User: The target is a bacterial DUF1214 domain-containing protein: MRATPGSSRPSPRHRAMFRRRAGGGSLYWFTAHDREGEYLDGARDYTLTVPLPAPAALFWSVTVYDALTRSQILTDQNLAALRSLFELTAAPDATEITLRFGPEQPADGPDRWIKTIPGRGWFAYLRLYGPTEPAFDGTWRPGDVTAG

The starting binder is a nanobody: EVQLLESGGGEVQPGGSLRLSCAASGFTFSDYDMSWYRQAPGKQREWVSTILMFGPPDYAESVKGRFTISRDNAKNTLYLQMSSLRAEDTAVYYCAAREVVDGMMFFGDESEYQYWGQGTLVTVKP

Predicted complex (target, then binder):
């Protein structure tokens, strides 16, 4: 059997299986597509809103990769990841945090931003370190990556 | 026509080393996340390690620091270098392949994997 091209979004039934965290493994969220189902384009601006608190007892991060080389993105920003303990500090009562991706620095400054490369596709992993129960019971997920 | 064929198992003394291989065919190996699982006698199969299609490995706590997962996409082969072996590492070791799709991923969930090998036995002598 050959792997089928294209994408299928996870369904609620996949989330029920997360109740097996005690059996080992790590928890990640992967995306190569925006909310409209289009591949992520390094020439466009995107946002990702992550509900807080994220269900990670230790910390969490988002890392961006070049879709062709499958290596961490390399730009003159020299930054491929945003981490909860560093670039993604939020107020104690914040209910969400918004990450930015695009080829140009946002108008309000470089915070929570990873530079992307025009002409290159990209994808991202969100990793939960020490994942807690909301990561497994289907009550928490990152928002969709949204263009504009 | 998909095959995952493990090899390299055998008997070893405590503290010893073994290197497992998993030869893959019938699918585009470089587009898959690859994992090792193991099943000790009388126990449920458990996740050991994963290497993502782009490279960073992850490990179960029980093997971290002793086992190293790697892949060679040119040879369609997954590896597990095991060192400092202990009696509790005795198990049949399986390789497994998971197609990468958008969404949440839990590598310890056997249902996420489309292809499985038949296993290779590792016995660590008492």
């Amino acid at each position: 059997m050959r792997a089928t091209p294209g994408s299928s979004r996870p369904s609620p039934r996949h989330r029920a299986m997360f109740r097996r965290r005690a059996g080992g493994g790590s928890l990640y969220w992967f995306t190569a597509h925006d909310r409209e189902g289009e591949y992520l384009d390094g020439a466009r601006d995107y946002t990702l809103t992550v509900p807080l608190p994220a269900p990670a007892a230790l910390f969490w991060s988002v890392t961006v990769y070049d879709a062709l080389t499958r290596s961490q993105i390399l730009t003159d920003q020299n930054l491929a990841a945003l981490r909860s303990l560093f670039e993604l500090t939020a107020a104690p009562d914040a209910t969400e945090i918004t990450l930015r991706f695009g080829p140009e620095q946002p108008a309000d400054g470089p915070d929570r931003w990873i530079k992307t490369i025009p002409g290159r596709g990209w994808f991202a992993y969100l990793r939960l370190y020490g994942p807690t129960e909301p990561a497994f019971d289907g009550t928490w997920r990152p928002g969709d990556v949204t263009a504009g | 026509e998909v095959q995952l064929l493990e090899s390299g198992g055998g008997e070893v003394q405590p503290g010893g080393s073994l290197r497992l291989s998993c030869a893959a065919s019938g699918f585009t190996f470089s587009d898959y996340d690859m994992s090792w699982y193991r099943q000790a006698p009388g126990k449920q199969r458990e996740w050991v390690s994963t290497i993502l299609m782009f490279g960073p490995p992850d490990y179960a706590e029980s093997v971290k620091g002793r086992f190293t997962i790697s892949r060679d996409n040119a040879k369609n082969t997954l590896y597990l270098q095991m060192s400092s072996l202990r009696a509790e590492d005795t198990a049949v070791y399986y390789c497994a392949a998971r197609e990468v799709v958008d969404g949440m991923m839990f590598f310890g969930d056997e249902s996420e994997y489309q292809y499985w090998g038949q296993g290779t036995l590792v016995t660590v002598k008492p």

Where do they meet?

Model: Mainly at the target's strand from L27 to T31, its neighbouring aromatics F123 and Y125, and its charged R70 and R127. The binder's CDR3 pairs with that strand, while CDR2 covers the aromatics. All structures and binding effects here come from computation, not experiment. Numbering is sequential along each chain, not an antibody scheme, and residues are the binder's unless marked as the target's.

User: The first design has F106→Y and S111→I in CDR3. F106 rests against target R21, G24, G25, L27 and F136; S111 has no stable contact. Before I order it, does it hurt binding?

Model: Yes, predicted binding suffers, so the start remains the working design. Y106 trades that packing for a backbone hydrogen bond to target Y28, the binder shifts, and D58 loses its salt bridge to target R127. Those losses may be responsible, but neither mutation is isolated.

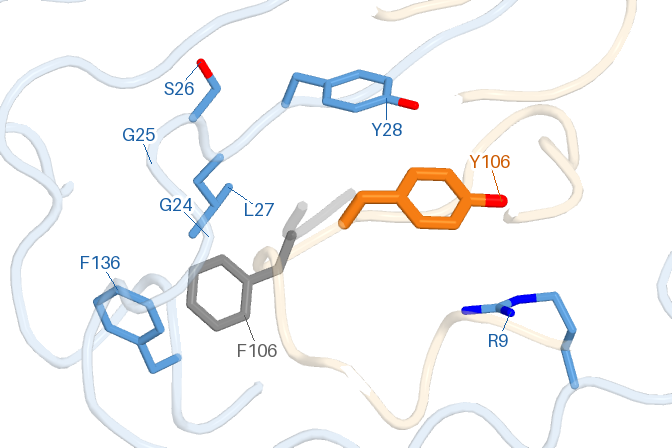
F106→Y near target L27, Y28 and F136, with the old side chain gray, the new one orange and target residues blue. Throughout, dashed lines are the polar contacts of just the one model drawn; the text goes by what most predictions agree on, which may be fewer bonds.

User: G103 forms a backbone hydrogen bond with target F30, and M104 lies against target L27 and W29. Would you expect G103→V with M104→W to loosen the hold?

Model: Yes, the modelled hold loosens. W104 reaches further, to target W140 and P142, but V103 loses the backbone bond. Extra packing apparently cannot make up for disturbed strand pairing.

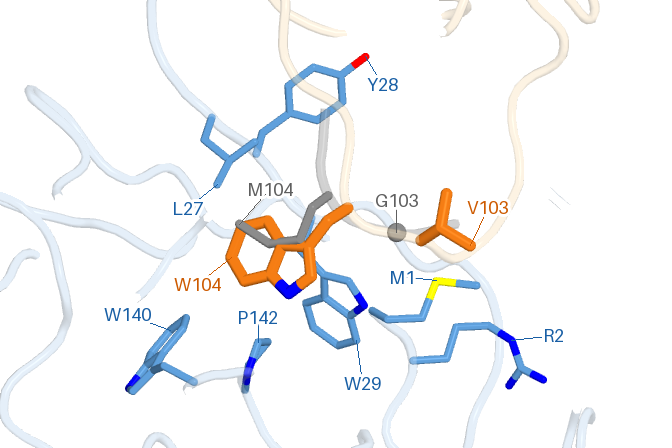
G103→V and M104→W beside target L27, W29 and W140.

User: V100 touches target F30, and D102 hydrogen-bonds to target T31, A32 and H33. Predict which way V100→W with D102→I shifts affinity.

Model: Downward; predicted affinity drops sharply. No reliable binding arrangement emerges, so crowding by tryptophan and lost polar bonds are only possible explanations.

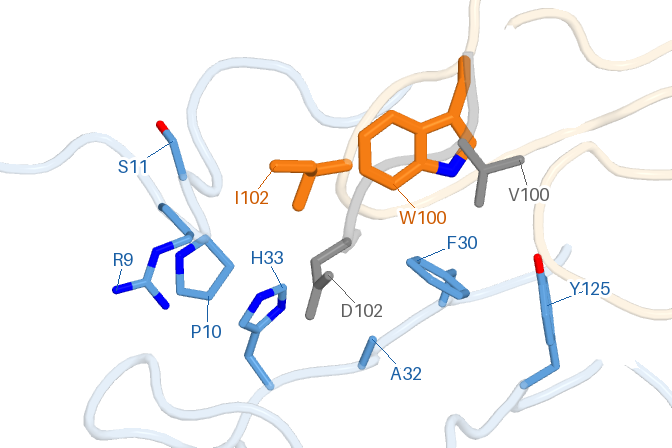
V100→W and D102→I with target F30, A32 and H33.

User: Y32 in CDR1 makes no lasting contact. What's the effect of Y32→V?

Model: Neutral, as predicted here. Valine makes no lasting contact either, which probably explains it. The working design keeps Y32.

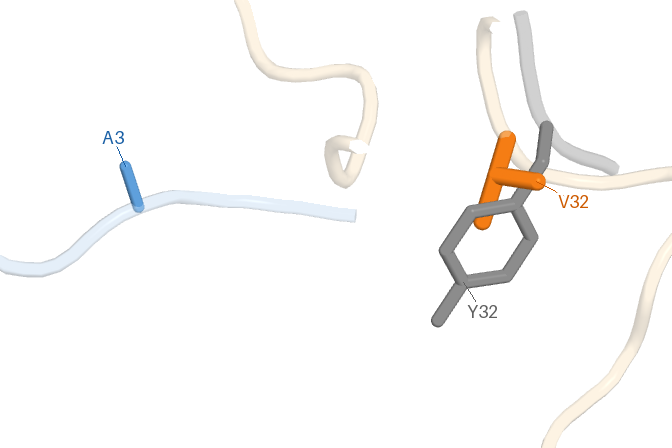
Y32→V with target A3.

User: Next is F106→Y with F107→N. F106 packs around target L27 and F136, and F107 against target Y28. Before they go on the order sheet, do they hurt binding?

Model: No, they are predicted to help, and both enter the working design. Y106 stays against target L27 and F136, while N107 still touches target Y28 and adds a backbone hydrogen bond to target S26. Longer strand pairing may be the benefit. F106→Y fares worse alongside S111→I, so credit belongs to this combination.

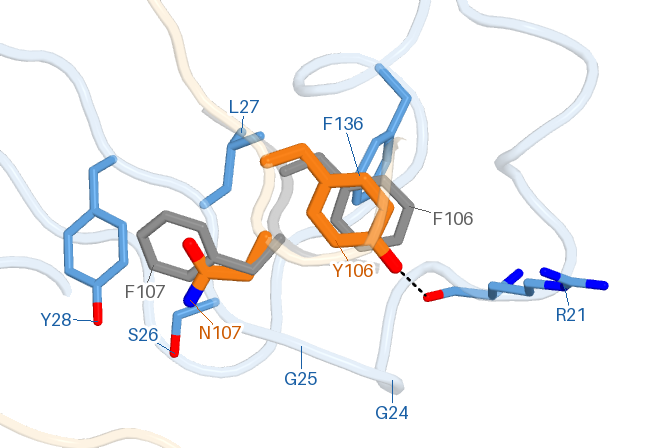
F106→Y and F107→N among target S26, L27, Y28 and F136.

User: M53 in CDR2 now touches target F30, the backbone partner of G103. Would M53→L with G103→I loosen the hold?

Model: Yes, the predicted hold loosens greatly, and the binder has no dependable placement. A branched side chain at 103 may obstruct pairing, though M53→L could contribute.

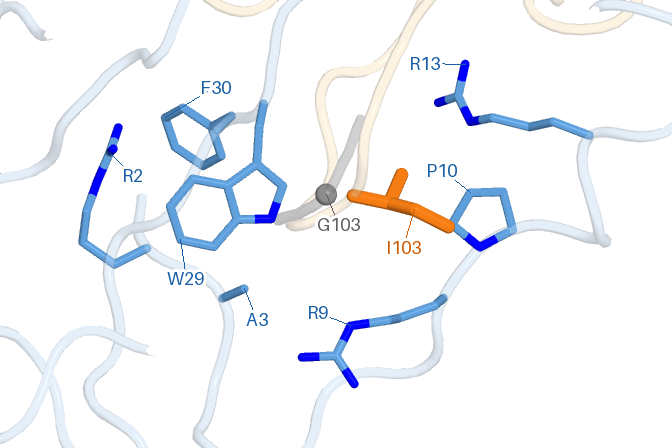
G103→I with target W29 and F30.

User: D58 in CDR2 hydrogen-bonds to target S26 and forms a salt bridge with target R127. Which way does D58→A move affinity?

Model: Steeply downward, by prediction. Alanine only grazes target S26 and can replace neither interaction, suggesting that the carboxylate is an important anchor.

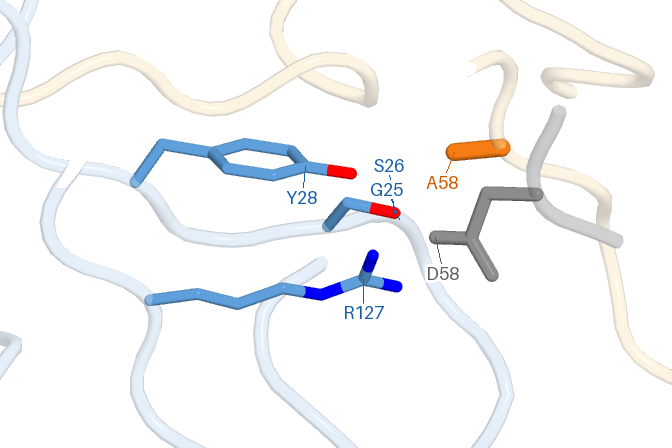
D58→A beside target S26 and R127.

User: Take G103→L alone, at the glycine paired with target F30. Its effect?

Model: Negative, and strongly so in the prediction, with no convincing bound arrangement. This isolates position 103, where close pairing probably needs glycine's small size or backbone freedom.

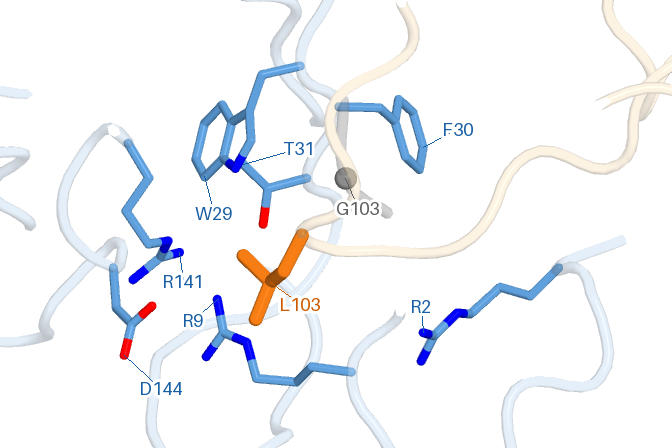
G103→L with target W29, F30 and T31.

User: P57 in CDR2 has no stable contact, while E112 in CDR3 forms a salt bridge with target R13. Before I order P57→T with E112→D, does binding suffer?

Model: No, computed binding improves, and the working design takes both. T57 brushes target R127, and D112 gives up the bridge. The binder resettles, bringing P56 against target Y125 and M105 against target Y28, so the pair's benefit may be indirect.

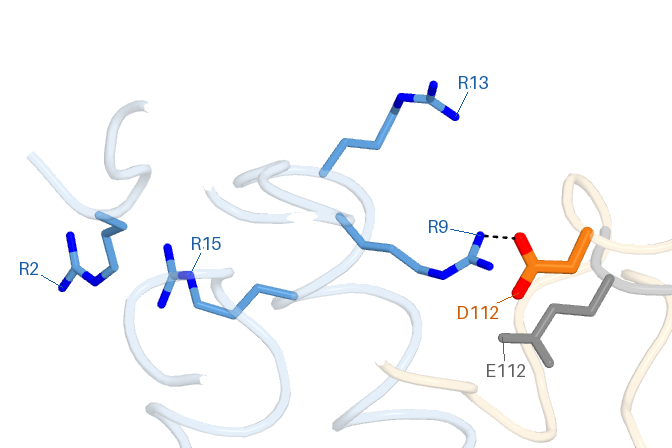
E112→D with target R9, R13 and R15.

User: L52 in CDR2 sits against target Y28 and Y125. Would you expect L52→V to loosen the hold?

Model: No, it tightens the modelled hold and joins the working design. V52 retains only target Y28, and M53 leaves target F30 as the binder shifts. The contacts don't explain the gain; perhaps a shorter side chain lets the loop seat better.

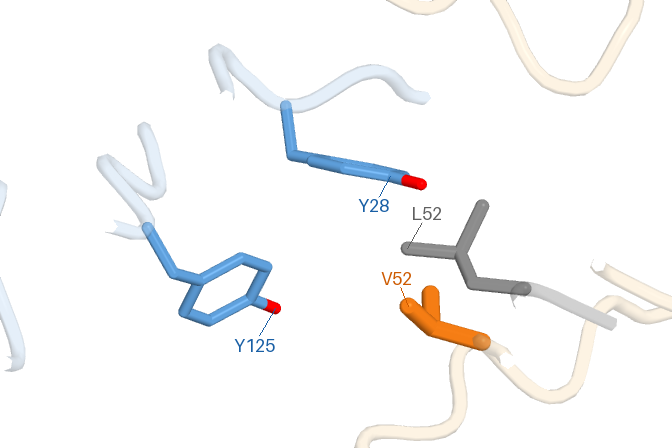
L52→V beside target Y28 and Y125.

User: D33 in CDR1 now hydrogen-bonds to target Y28, and V101 in CDR3 skims target R2 and F30. Predict the direction for D33→M with V101→Q.

Model: Downward; expected affinity falls a long way. M33 loses the bond, Q101 hardly reaches target F30, and F54 slips off target F30 and Y125. Losing both polar and aromatic contacts plausibly explains the pair's cost.

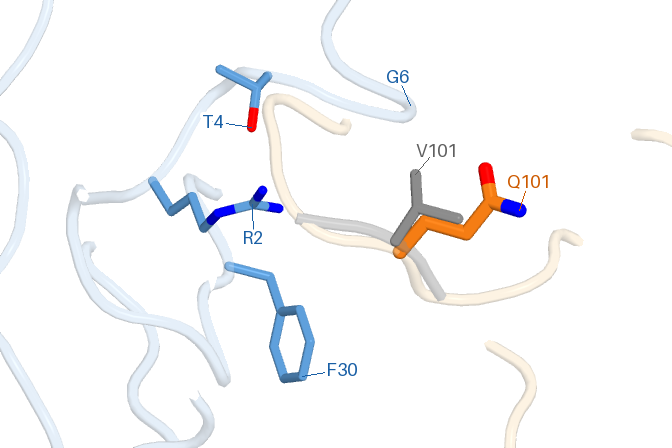
V101→Q near target R2 and F30.

User: F54 in CDR2 nestles among target F30, Y65, F123 and Y125, while R98 in CDR3 grazes target Y28. What does F54→P with R98→L do?

Model: Negative, with a large predicted loss. P54 keeps those partners except target F30, L98 has no stable contact, and D33's hydrogen bond moves from target Y28 to target Y125. Proline probably fills the aromatic patch poorly, though R98→L may also matter.

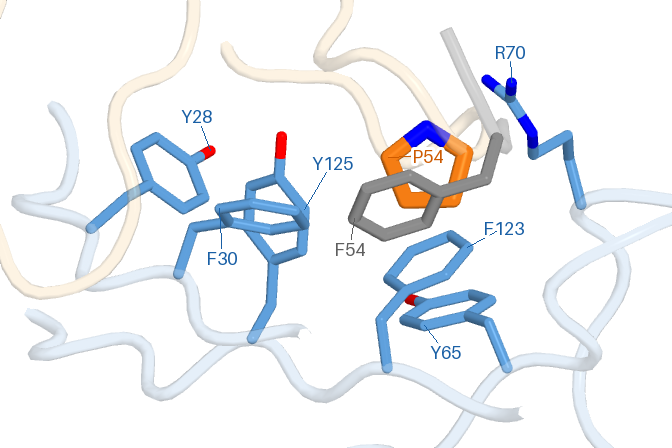
F54→P among target F30, Y65, F123 and Y125.

User: V52 contacts target Y28, and M53 contacts target R70. Before I list V52→D with M53→F for ordering, do they hurt?

Model: Yes, predicted binding suffers badly. F53 gains packing with target F30 and F123, but D52 leaves target Y28, and D33 loses its bond there. Placing a charge beside the aromatic surface may cost more than the added ring returns.

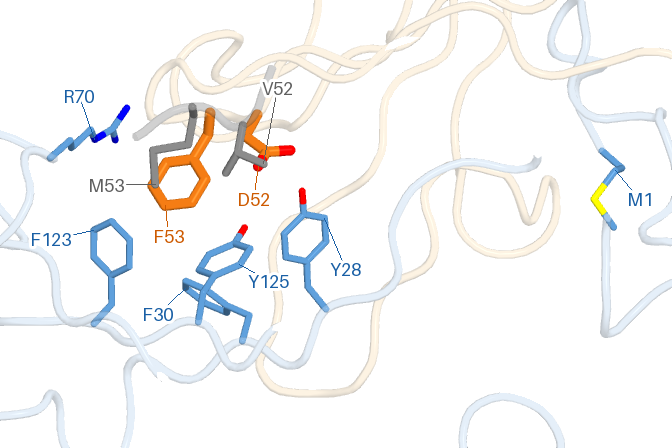
V52→D and M53→F near target Y28, F30, R70 and F123.

User: P56 leans on target Y125. Y106 contacts target L27 and F136 and hydrogen-bonds to the backbone of target A135. Would P56→F with Y106→L loosen the hold?

Model: Yes, the computed hold is far weaker. There is no trustworthy placement to explain why, though phenylalanine might distort CDR2, and leucine lacks tyrosine's hydroxyl.

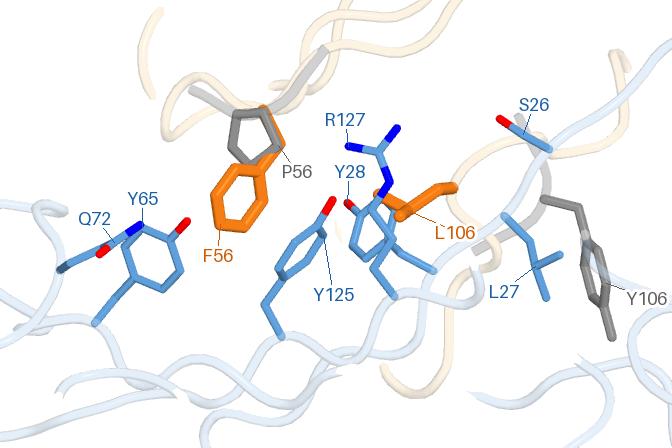
P56→F and Y106→L laid onto the working design's pose, with target L27, Y28 and Y125.

User: D102 touches target P5 and bonds to target T31, A32 and H33; Y106 meets target L27, A135 and F136. Which way does D102→S with Y106→D shift affinity?

Model: Neither way; predicted affinity is about unchanged, and the working design stands. S102 keeps only packing with target T31. D106 touches target F136 and forms a salt bridge with target R20, which D109 gives up. The mutations may offset each other, or both may be tolerated.

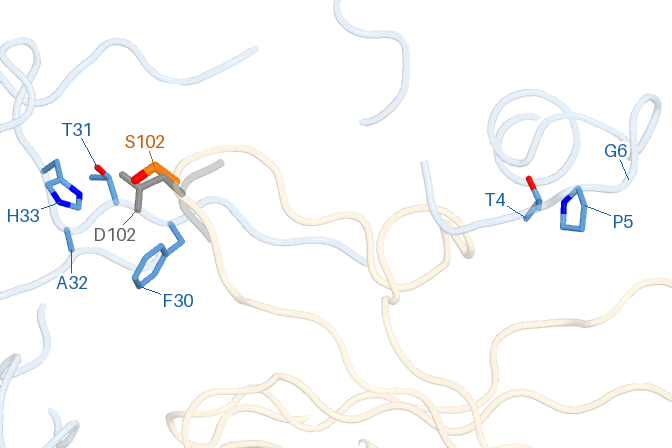
D102→S beside target P5, T31, A32 and H33.

User: M105 meets target Y28 through both packing and a backbone hydrogen bond. What's the effect of M105→V?

Model: Negative, by prediction. The binder shifts, but V105 keeps both interactions, so the contacts leave the loss unexplained. Methionine's longer, flexible chain may fit the ring better.

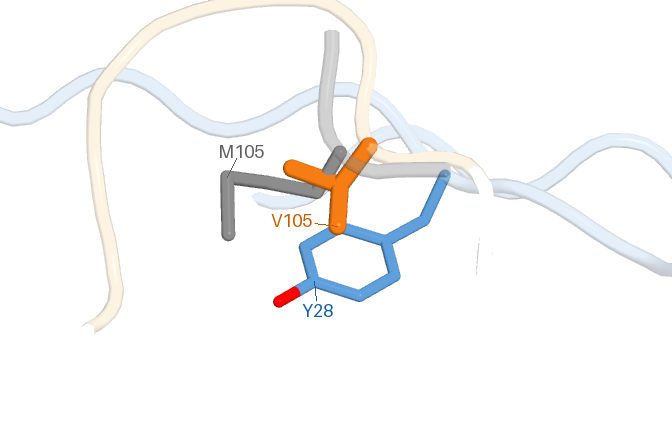
M105→V beside target Y28.

User: G103 pairs with target F30, and Y106 sits by target L27, A135 and F136. Before I order G103→P with Y106→R, does binding suffer?

Model: Yes, predicted binding suffers severely, with no credible bound arrangement. Proline restricts the backbone and lacks an amide hydrogen, which could break the pairing, but arginine's share is unknown.

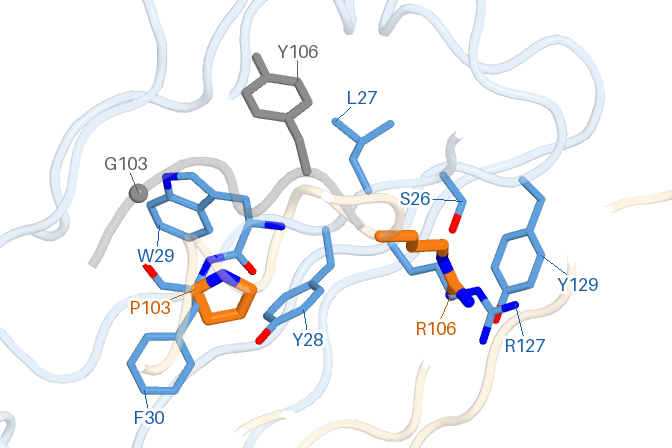
G103→P and Y106→R laid onto the working design's pose, with target L27, W29 and F30.

User: Which design ranks highest overall?

Model: The one carrying L52→V, P57→T, F106→Y, F107→N and E112→D: EVQLLESGGGEVQPGGSLRLSCAASGFTFSDYDMSWYRQAPGKQREWVSTIVMFGPTDYAESVKGRFTISRDNAKNTLYLQMSSLRAEDTAVYYCAAREVVDGMMYNGDESDYQYWGQGTLVTVKP

Its predicted binding is far better than the start's, and its interface is modelled with confidence.

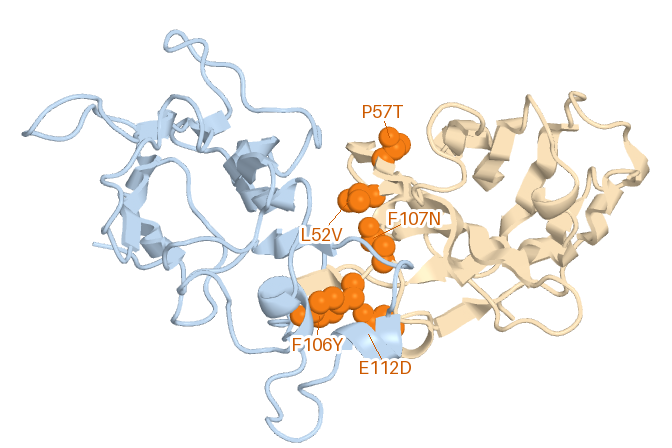
The whole final complex, with the target pale blue, the binder pale orange and side chains that differ from the start as orange spheres.

User: So what does this target want from a binder?

Model: The predictions favor a CDR3 whose backbone pairs with target F30, Y28 and S26, through G103, M105 and N107 respectively. They prefer glycine at 103 and methionine over valine at 105. Y106 with N107 suits one end of this stretch and D102 bonds at the other, although S102 with D106 does about as well.

In CDR2, they favor acidic D58 facing target R127 and S26, and compact, hydrophobic V52 against target Y28. Aromatic F54 in the target's aromatic patch and D33 bonded to target Y28 also look useful, as do T57 and D112 together, but that evidence comes from paired mutations.

They argue against bulky residues or proline at 103, removing the carboxylate at 58 and, less certainly, placing a charge at 52. Larger rings that add contacts are no assurance of better predicted binding when existing hydrogen bonds are lost.